# Minibinder variants against Candida albicans ribosomal protein uL1

The target is large ribosomal subunit protein uL1 from Candida albicans.

Target sequence: MSKITSSGVRENVHKLLEYSTETKKRNFLETVELQVGLKNYDPQRDKRFSGTLKLPQVPRPNMTICIFGDAFDVDRAKSLGVDAMSVDDLKKLNKNKKLIKKLAKKYNAFIASEVLIKQIPRLLGPTLSKAGKFPTPVSHNDDLYSKVTDVKSTIKFQLKKVLCLAVAVGNVDMEEDVLVNQIMMAANFLVSLLKKNWQNVGSLVIKSTMGPSFRIY

Starting binder sequence: DPEGFYAAWEAILEVIDKDSPESRQRLINALRAIEDDEIYDYLADFLDALAKASPKYRSAVRIIKGILAALRREVFN

Co-folded model of the target and the binder:
Amino acid sequence: MSKITSSGVRENVHKLLEYSTETKKRNFLETVELQVGLKNYDPQRDKRFSGTLKLPQVPRPNMTICIFGDAFDVDRAKSLGVDAMSVDDLKKLNKNKKLIKKLAKKYNAFIASEVLIKQIPRLLGPTLSKAGKFPTPVSHNDDLYSKVTDVKSTIKFQLKKVLCLAVAVGNVDMEEDVLVNQIMMAANFLVSLLKKNWQNVGSLVIKSTMGPSFRIY
Amino acid sequence: DPEGFYAAWEAILEVIDKDSPESRQRLINALRAIEDDEIYDYLADFLDALAKASPKYRSAVRIIKGILAALRREVFN
């Protein structure tokens, strides 16, 4: 059973949105994060976990994505206005660790043609995996726009050796009801990944990029 | 620097292409040469992505990940 209620979350979302739209409106679209503080968790003894959740609406519409593609997928990416790199472009990096790190920092996520997945480790080495950004595969039969939207809509919970984590759950332009639902979905999904469920949760906080924090647990 | 990673990935592709005692032994040898334990995590991430890309790789990925786990315990115990 969830330890947070939609009404309690809604109250805090209302304050968050009121602050970001009325009190201190910014010149950019603010992301809303769910920040999690864990407790009763030993990062050296307890098994790390990870999981992904697809949200109904894209939390960060301006999220940057690069496609590693064969000719077909590069052409589709160009038609959509999404940055793409061919196999030849990847070969030009010449396994240069600094250039590949720069590539990894330039984009929030990567998608790669299914047929290239075996070649990606050969061309780029382990750097993208170290950054947690290994490309999501796409087939020629997939609608590329839908795949990009799916990647942008998916949040990843990955607990390593720290007792805190944050995930983007929306933005300040979202309808209040949608944002409440996405926060509830994200929080409950995270709890389902934890060995001790709610006993591992010390705090839940929502926050816009430049705004104050609002504790919801 | 990542030379162990590249050699291991080539050996993985050989097992995927043709699973044999010889290709498995080459993979084992490449994995034993890895000095950085974290490279095993990176190889596993790429294998997971390969299995997600196509169901035809799922069986091979499962086998190879088993070899990775066993060798990791043997080498970095």

All structures and binding effects described here come from computation rather than experiment.

## Trial 1: Tyr6→Ile/Leu50→Phe/Ser54→His

Applied to the starting binder, Tyr6→Ile/Leu50→Phe/Ser54→His is predicted to weaken binding. In helix 1, Ile6 still touches target Lys95 and Arg122 but loses tyrosine's hydrogen bond to the target Gly125 backbone. Phe50 keeps leucine's partners, and His54 bonds to the backbone of target Glu114. Losing the Gly125 bond may be costly, though the trial does not isolate it. The start remains the baseline.

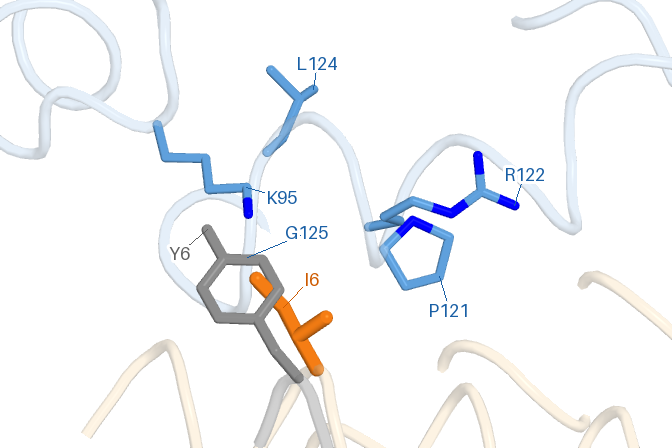
Binder Tyr6→Ile, with the old side chain gray, the new one orange, and target residues including Lys95, Arg122 and Gly125 blue. Only one of the repeated predictions is pictured each time, with dashes for its possible hydrogen bonds; the text follows the consensus of the predictions, so the two can differ.

## Trial 2: Ala7→Pro/Leu47→Ala

Ala7→Pro/Leu47→Ala outperforms the baseline in silico, and both mutations are carried forward. Neither position, in helices 1 and 3 respectively, holds a stable target contact before or after. Elsewhere, binder Phe46 gains contact with target Lys118 and binder Arg72 with target Arg48, while binder Glu10 loses its salt bridge to target Arg122. The helices may settle differently, but the contacts do not clearly explain the gain.

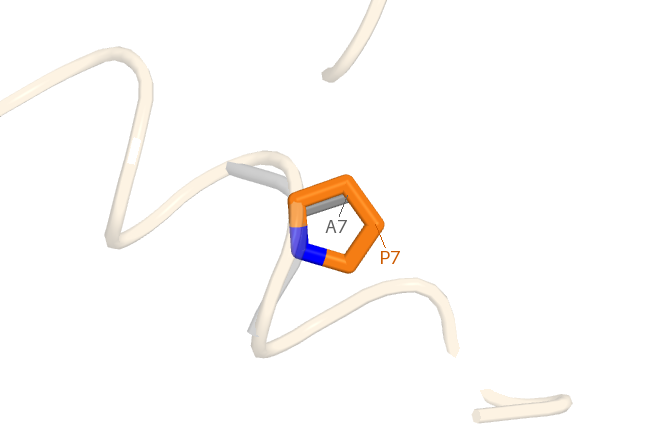
Binder Ala7→Pro, with the old binder laid onto the new pose and no target residue near enough to draw.

## Trial 3: Tyr42→Asp/Arg72→Lys

With Tyr42→Asp/Arg72→Lys, predicted affinity is much lower, so the baseline stands. In helix 3, the Tyr42 ring lies against target Ser129 and Lys130, whereas aspartate only hydrogen-bonds to Ser129. Lys72, in helix 4, gives up arginine's packing against target Arg48 while leaving a like charge beside it. Reduced packing at either site could contribute.

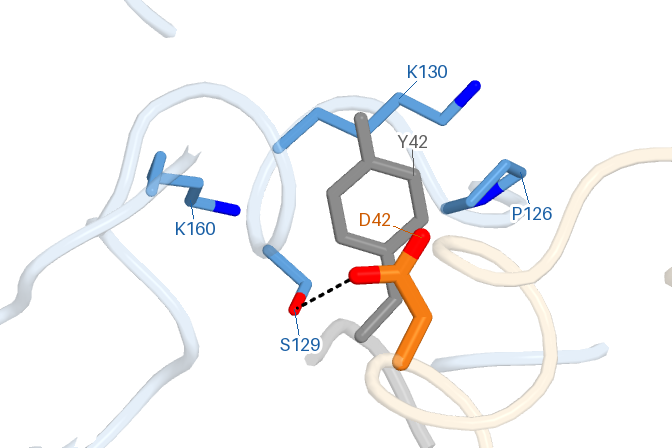
Binder Tyr42→Asp beside target Pro126, Ser129 and Lys130.

## Trial 4: Asp37→Pro/Asp45→Leu/Ala49→Asn

The helix 3 variant Asp37→Pro/Asp45→Leu/Ala49→Asn underperforms in silico and is set aside. Binder Asp37 and Asp45 form salt bridges with target Arg48 and Lys156 respectively, which their replacements cannot keep. Leu45 meets target Phe134 instead, and Asn49 extends alanine's reach to target Ile117 and Pro137. The added packing plausibly fails to repay the lost charge pairing.

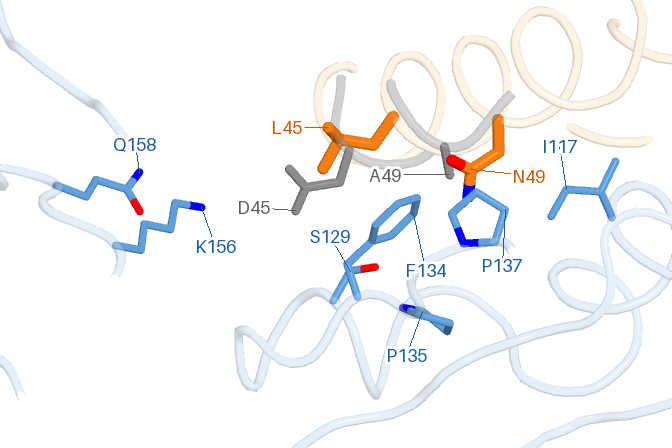
Binder Asp45→Leu/Ala49→Asn among target residues including Ile117, Phe134, Pro137 and Lys156.

## Trial 5: Phe5→Trp/Leu13→Trp/Ala49→Tyr

Phe5→Trp/Leu13→Trp/Ala49→Tyr is far less likely to bind, by the model, and is dropped. In the baseline, Phe5 rests on target Pro121 and Pro126, Leu13 on target Lys118, and Ala49 on target Phe134. Enlarging all three may overcrowd the interface, but the variant cannot be placed reliably, so its contacts are unknown.

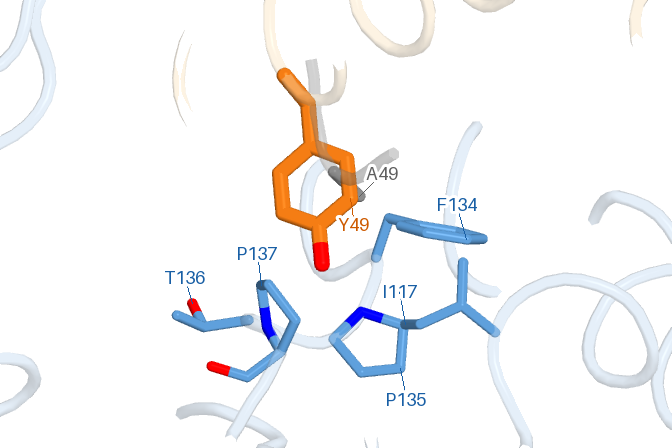
Binder Ala49→Tyr with target residues including Ile117, Phe134 and Pro137.

## Trial 6: Tyr6→Trp/Ala49→Leu/Asn77→Ala

Tyr6→Trp/Ala49→Leu/Asn77→Ala lowers predicted affinity, leaving the baseline unchanged. Trp6 adds packing and hydrogen bonds to the backbone of target Pro121 and Arg122, Leu49 reaches target Ile117 and Pro137, and Ala77 sheds only a marginal contact. However, binder Lys52 and Ala53 both leave target Pro137. The larger side chains may gain their contacts at the expense of others.

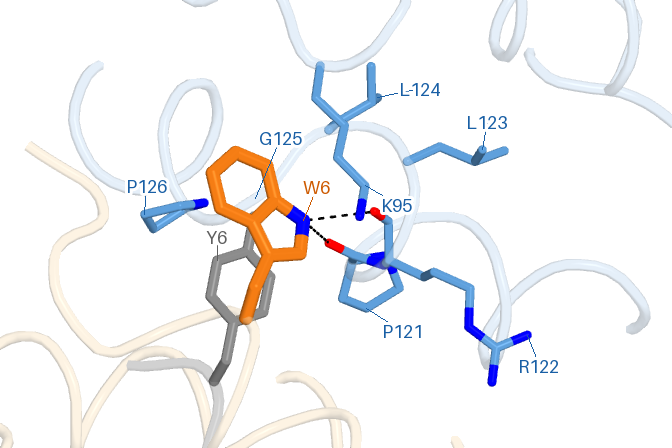
Binder Tyr6→Trp near target residues including Lys95, Pro121, Arg122 and Gly125.

## Trial 7: Glu3→Trp/Trp9→Arg/Leu13→Glu

Glu3→Trp/Trp9→Arg/Leu13→Glu, all in helix 1, is predicted to weaken binding greatly and is not kept. Baseline Trp9 lies against target Pro121 and Arg122 and hydrogen-bonds to the backbone of target Lys118, a residue that binder Leu13 also touches. The variant docks differently: Arg9 pairs with target Glu33, Glu13 with target Lys207, and Trp3 meets target Cys164. Putting charges on this largely nonpolar binder face probably spoils its fit to the original site.

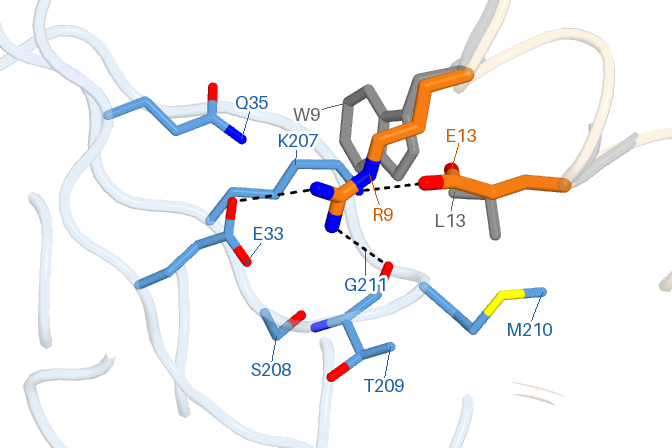
Binder Trp9→Arg/Leu13→Glu near target Glu33, Lys207, Thr209 and Met210, with the old binder laid onto the new pose.

## Trial 8: Tyr42→Asp/Ser54→Glu

Tyr42→Asp/Ser54→Glu underperforms the baseline by a wide margin in silico and is discarded. Asp42 forms a salt bridge with target Lys130, but Glu54, at a previously disengaged loop position, brings negative charge against target Glu114. The binder shifts, parting its Phe46 from target Lys118 and its Leu50 from target Ile117. Both the repulsion and the missing tyrosine ring may contribute.

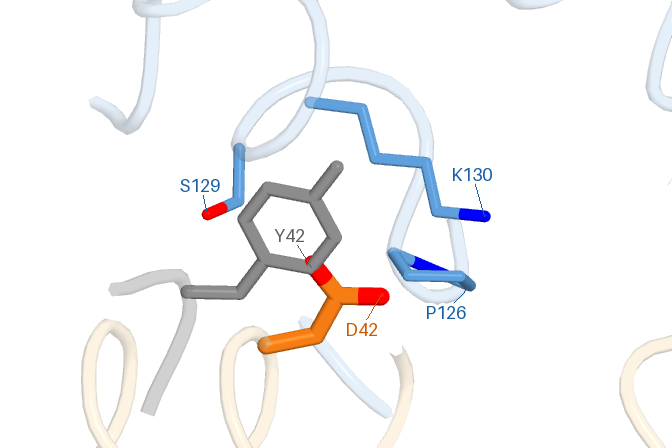
Binder Tyr42→Asp with target Pro126, Ser129 and Lys130.

## Trial 9: Tyr6→His/Asp37→Glu/Asn77→Gln

For Tyr6→His/Asp37→Glu/Asn77→Gln, predicted affinity is lower, and the baseline holds. Glu37 preserves the salt bridge to target Arg48, and Gln77 gains a hydrogen bond to the target Arg45 backbone. His6, however, only grazes target Gly125, where tyrosine sits snugly. That looser fit is one possible cause, as is the lost packing between binder Arg72 and target Arg48.

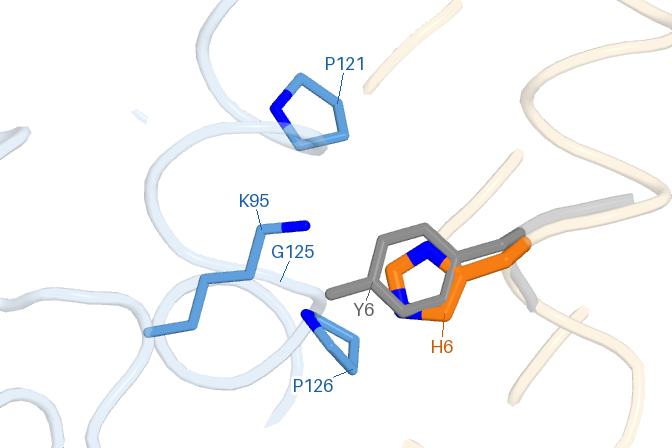
Binder Tyr6→His beside target Lys95, Pro121, Gly125 and Pro126.

## Trial 10: Ala53→Arg/Arg72→Trp

Ala53→Arg/Arg72→Trp makes binding much less likely, by the model, and neither mutation is retained. Binder Ala53 tucks against target Glu114, Ile117 and Pro137, where a long arginine may not fit. Trp72 removes a like charge near target Arg48 but adds a rigid ring. With no dependable docking geometry, crowding remains a conjecture.

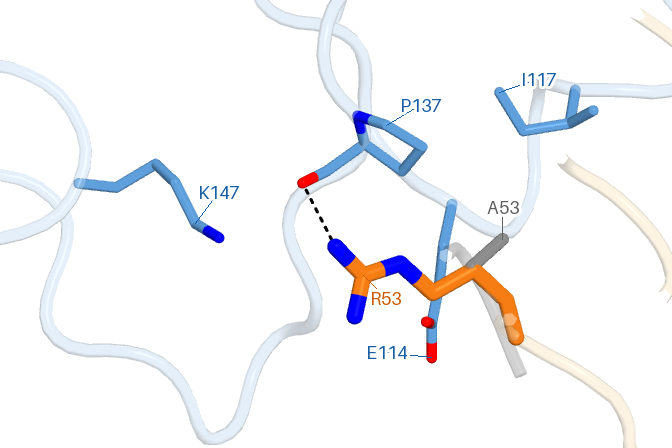
Binder Ala53→Arg with target Glu114, Ile117, Pro137 and Lys147.

## Trial 11: Tyr42→Asp/Ala49→Asn/Ala70→Glu

Tyr42→Asp/Ala49→Asn/Ala70→Glu sharply lowers predicted affinity, so the baseline stays. Asp42 again pairs with target Lys130, Asn49 merely keeps alanine's contact with target Phe134, and position 70 stays off the interface. As in trial 8, the binder shifts and loses packing against target Ile117, Lys118 and Arg122. This suggests that Asp42 suits the present baseline poorly, although it has not been tried alone.

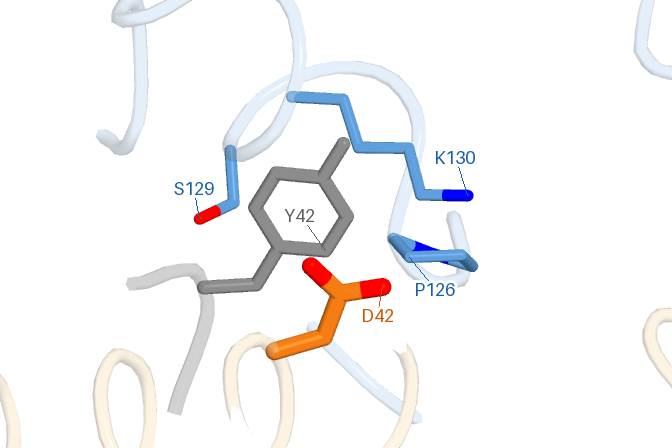
Binder Tyr42→Asp next to target Pro126, Ser129 and Lys130.

## Trial 12: Phe46→Thr/Ala49→Asn/Lys52→Gln

Phe46→Thr/Ala49→Asn/Lys52→Gln is predicted to strengthen binding slightly and becomes the baseline. Thr46 surrenders much of phenylalanine's nonpolar contact but still touches target Pro121, and both Thr46 and Asn49 hydrogen-bond to target Ser129. Gln52 loses lysine's contact with target Pro137.

The binder shifts, restoring its Tyr6 contacts with target Lys95 and Arg122 and its Glu10 salt bridge to that arginine, while its Tyr42 leaves target Ser129. Polar pairing and a better-seated helix 1 may together offset the lost ring, though no single mutation can take the credit.

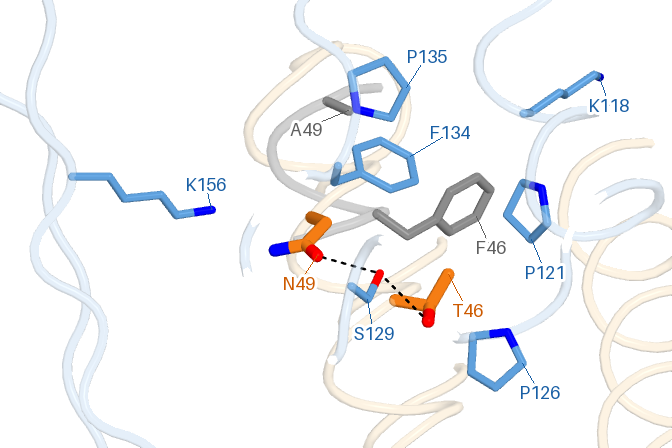
Binder Phe46→Thr/Ala49→Asn among target residues including Pro121, Ser129 and Phe134.

## Trial 13: Thr46→Met/Tyr57→Arg

Thr46→Met/Tyr57→Arg strongly underperforms in silico and is rejected. Met46 reaches target Phe134 but forfeits the hydrogen bond to target Ser129. In helix 4, Arg57 gains a salt bridge to target Glu114, yet replaces tyrosine's packing against target Lys118 with a like charge. The binder moves, and its Phe5 and Tyr6 lose interactions with target Gly125. Either mutation could be unseating helix 1.

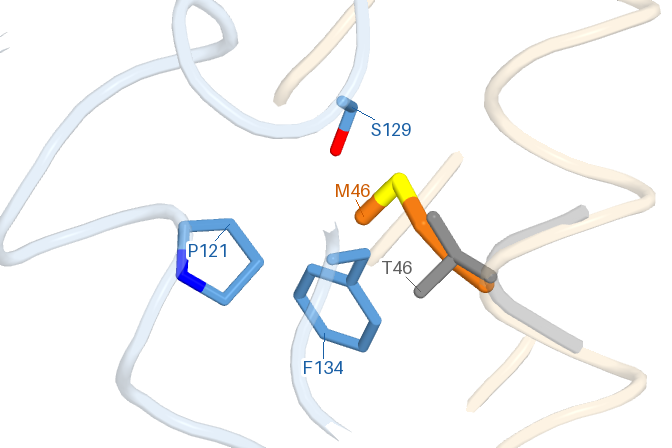
Binder Thr46→Met near target Pro121, Ser129 and Phe134, with the old binder laid onto the new pose.

## Trial 14: Asp1→Gly/Tyr42→Asp

With Asp1→Gly/Tyr42→Asp, predicted affinity is slightly higher, and both mutations join the baseline. Gly1 loses only a glancing contact with target Lys97. Asp42 retains tyrosine's contacts with target Pro126 and Lys130 and adds a salt bridge to the lysine, although binder Asp45 loses its bridge to target Arg48.

The Lys130 pairing also appears in trials 8 and 11, but here the binder stays in place. Perhaps the ring becomes dispensable once binder Thr46 and Asn49 hold target Ser129, though the differing companion mutations could also explain the contrast.

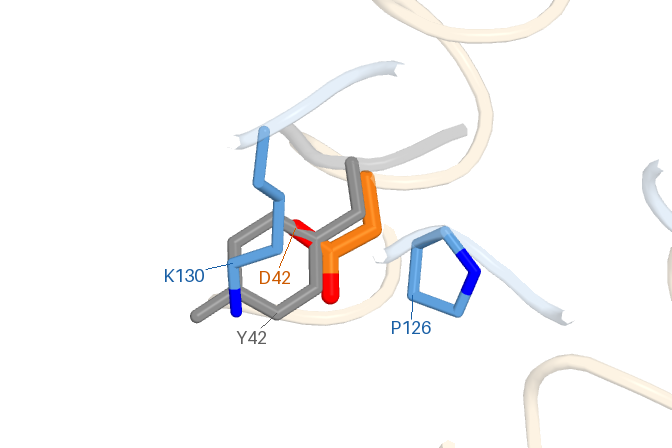
Binder Tyr42→Asp beside target Pro126 and Lys130.

## Trial 15: Pro2→Phe/Phe5→Leu/Ala53→Trp

Pro2→Phe/Phe5→Leu/Ala53→Trp is predicted to weaken binding substantially and is not adopted. Phe2 gains contact with target Lys97 and Pro126, and Trp53 spreads onto target Thr52 and Thr136, but Leu5 misses phenylalanine's contacts with target Pro121 and Gly125. Binder Tyr6, Trp9 and Thr46 all lose their hydrogen bonds to the target, suggesting that the redistributed bulk disturbs the central fit.

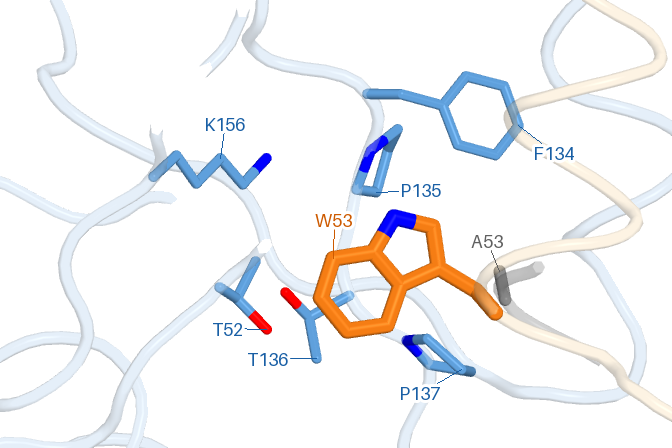
Binder Ala53→Trp among target residues including Thr52, Phe134, Thr136 and Pro137.

## The final design and what the target wants

The best design overall comes from trial 14. It carries Asp1→Gly/Ala7→Pro/Tyr42→Asp/Phe46→Thr/Leu47→Ala/Ala49→Asn/Lys52→Gln, far outperforms the start in silico, and has a confidently modelled interface.

Final binder sequence: GPEGFYPAWEAILEVIDKDSPESRQRLINALRAIEDDEIYDDLADTADNLAQASPKYRSAVRIIKGILAALRREVFN

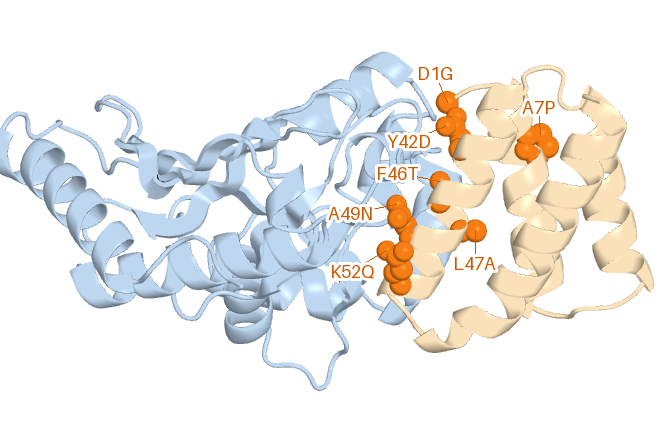
The final complex, with the target pale blue, the binder pale orange, and side chains that differ from the start as orange spheres.

On binder helix 1, the predictions favor aromatic Phe5, Tyr6 and Trp9 over the target surface around Pro121 and Gly125, with Tyr6 and Trp9 hydrogen-bonding to its backbone. Acidic binder residues Glu10 and Asp17 pair with target Arg122 and Lys118 respectively, while binder Leu13, Leu50 and Tyr57 offer that lysine nonpolar surface.

On helix 3, they favor a small Ala53 against target Phe134 and Pro137 and, modestly, compact polar Thr46 and Asn49 facing target Ser129. Binder Asp42, opposite target Lys130, appears in a favored design only in that setting. Binder Pro7 and Ala47 are favored as a pair despite making no steady contact.

Because the mutations come in groups, the cautions are inferences. The predictions disfavor charges at binder positions 9 and 13, bulk at 53, replacing Phe5 or Tyr6, and like charges beside target Glu114 or Lys118. New contacts seldom seem to repay disturbing this central packing and its hydrogen bonds.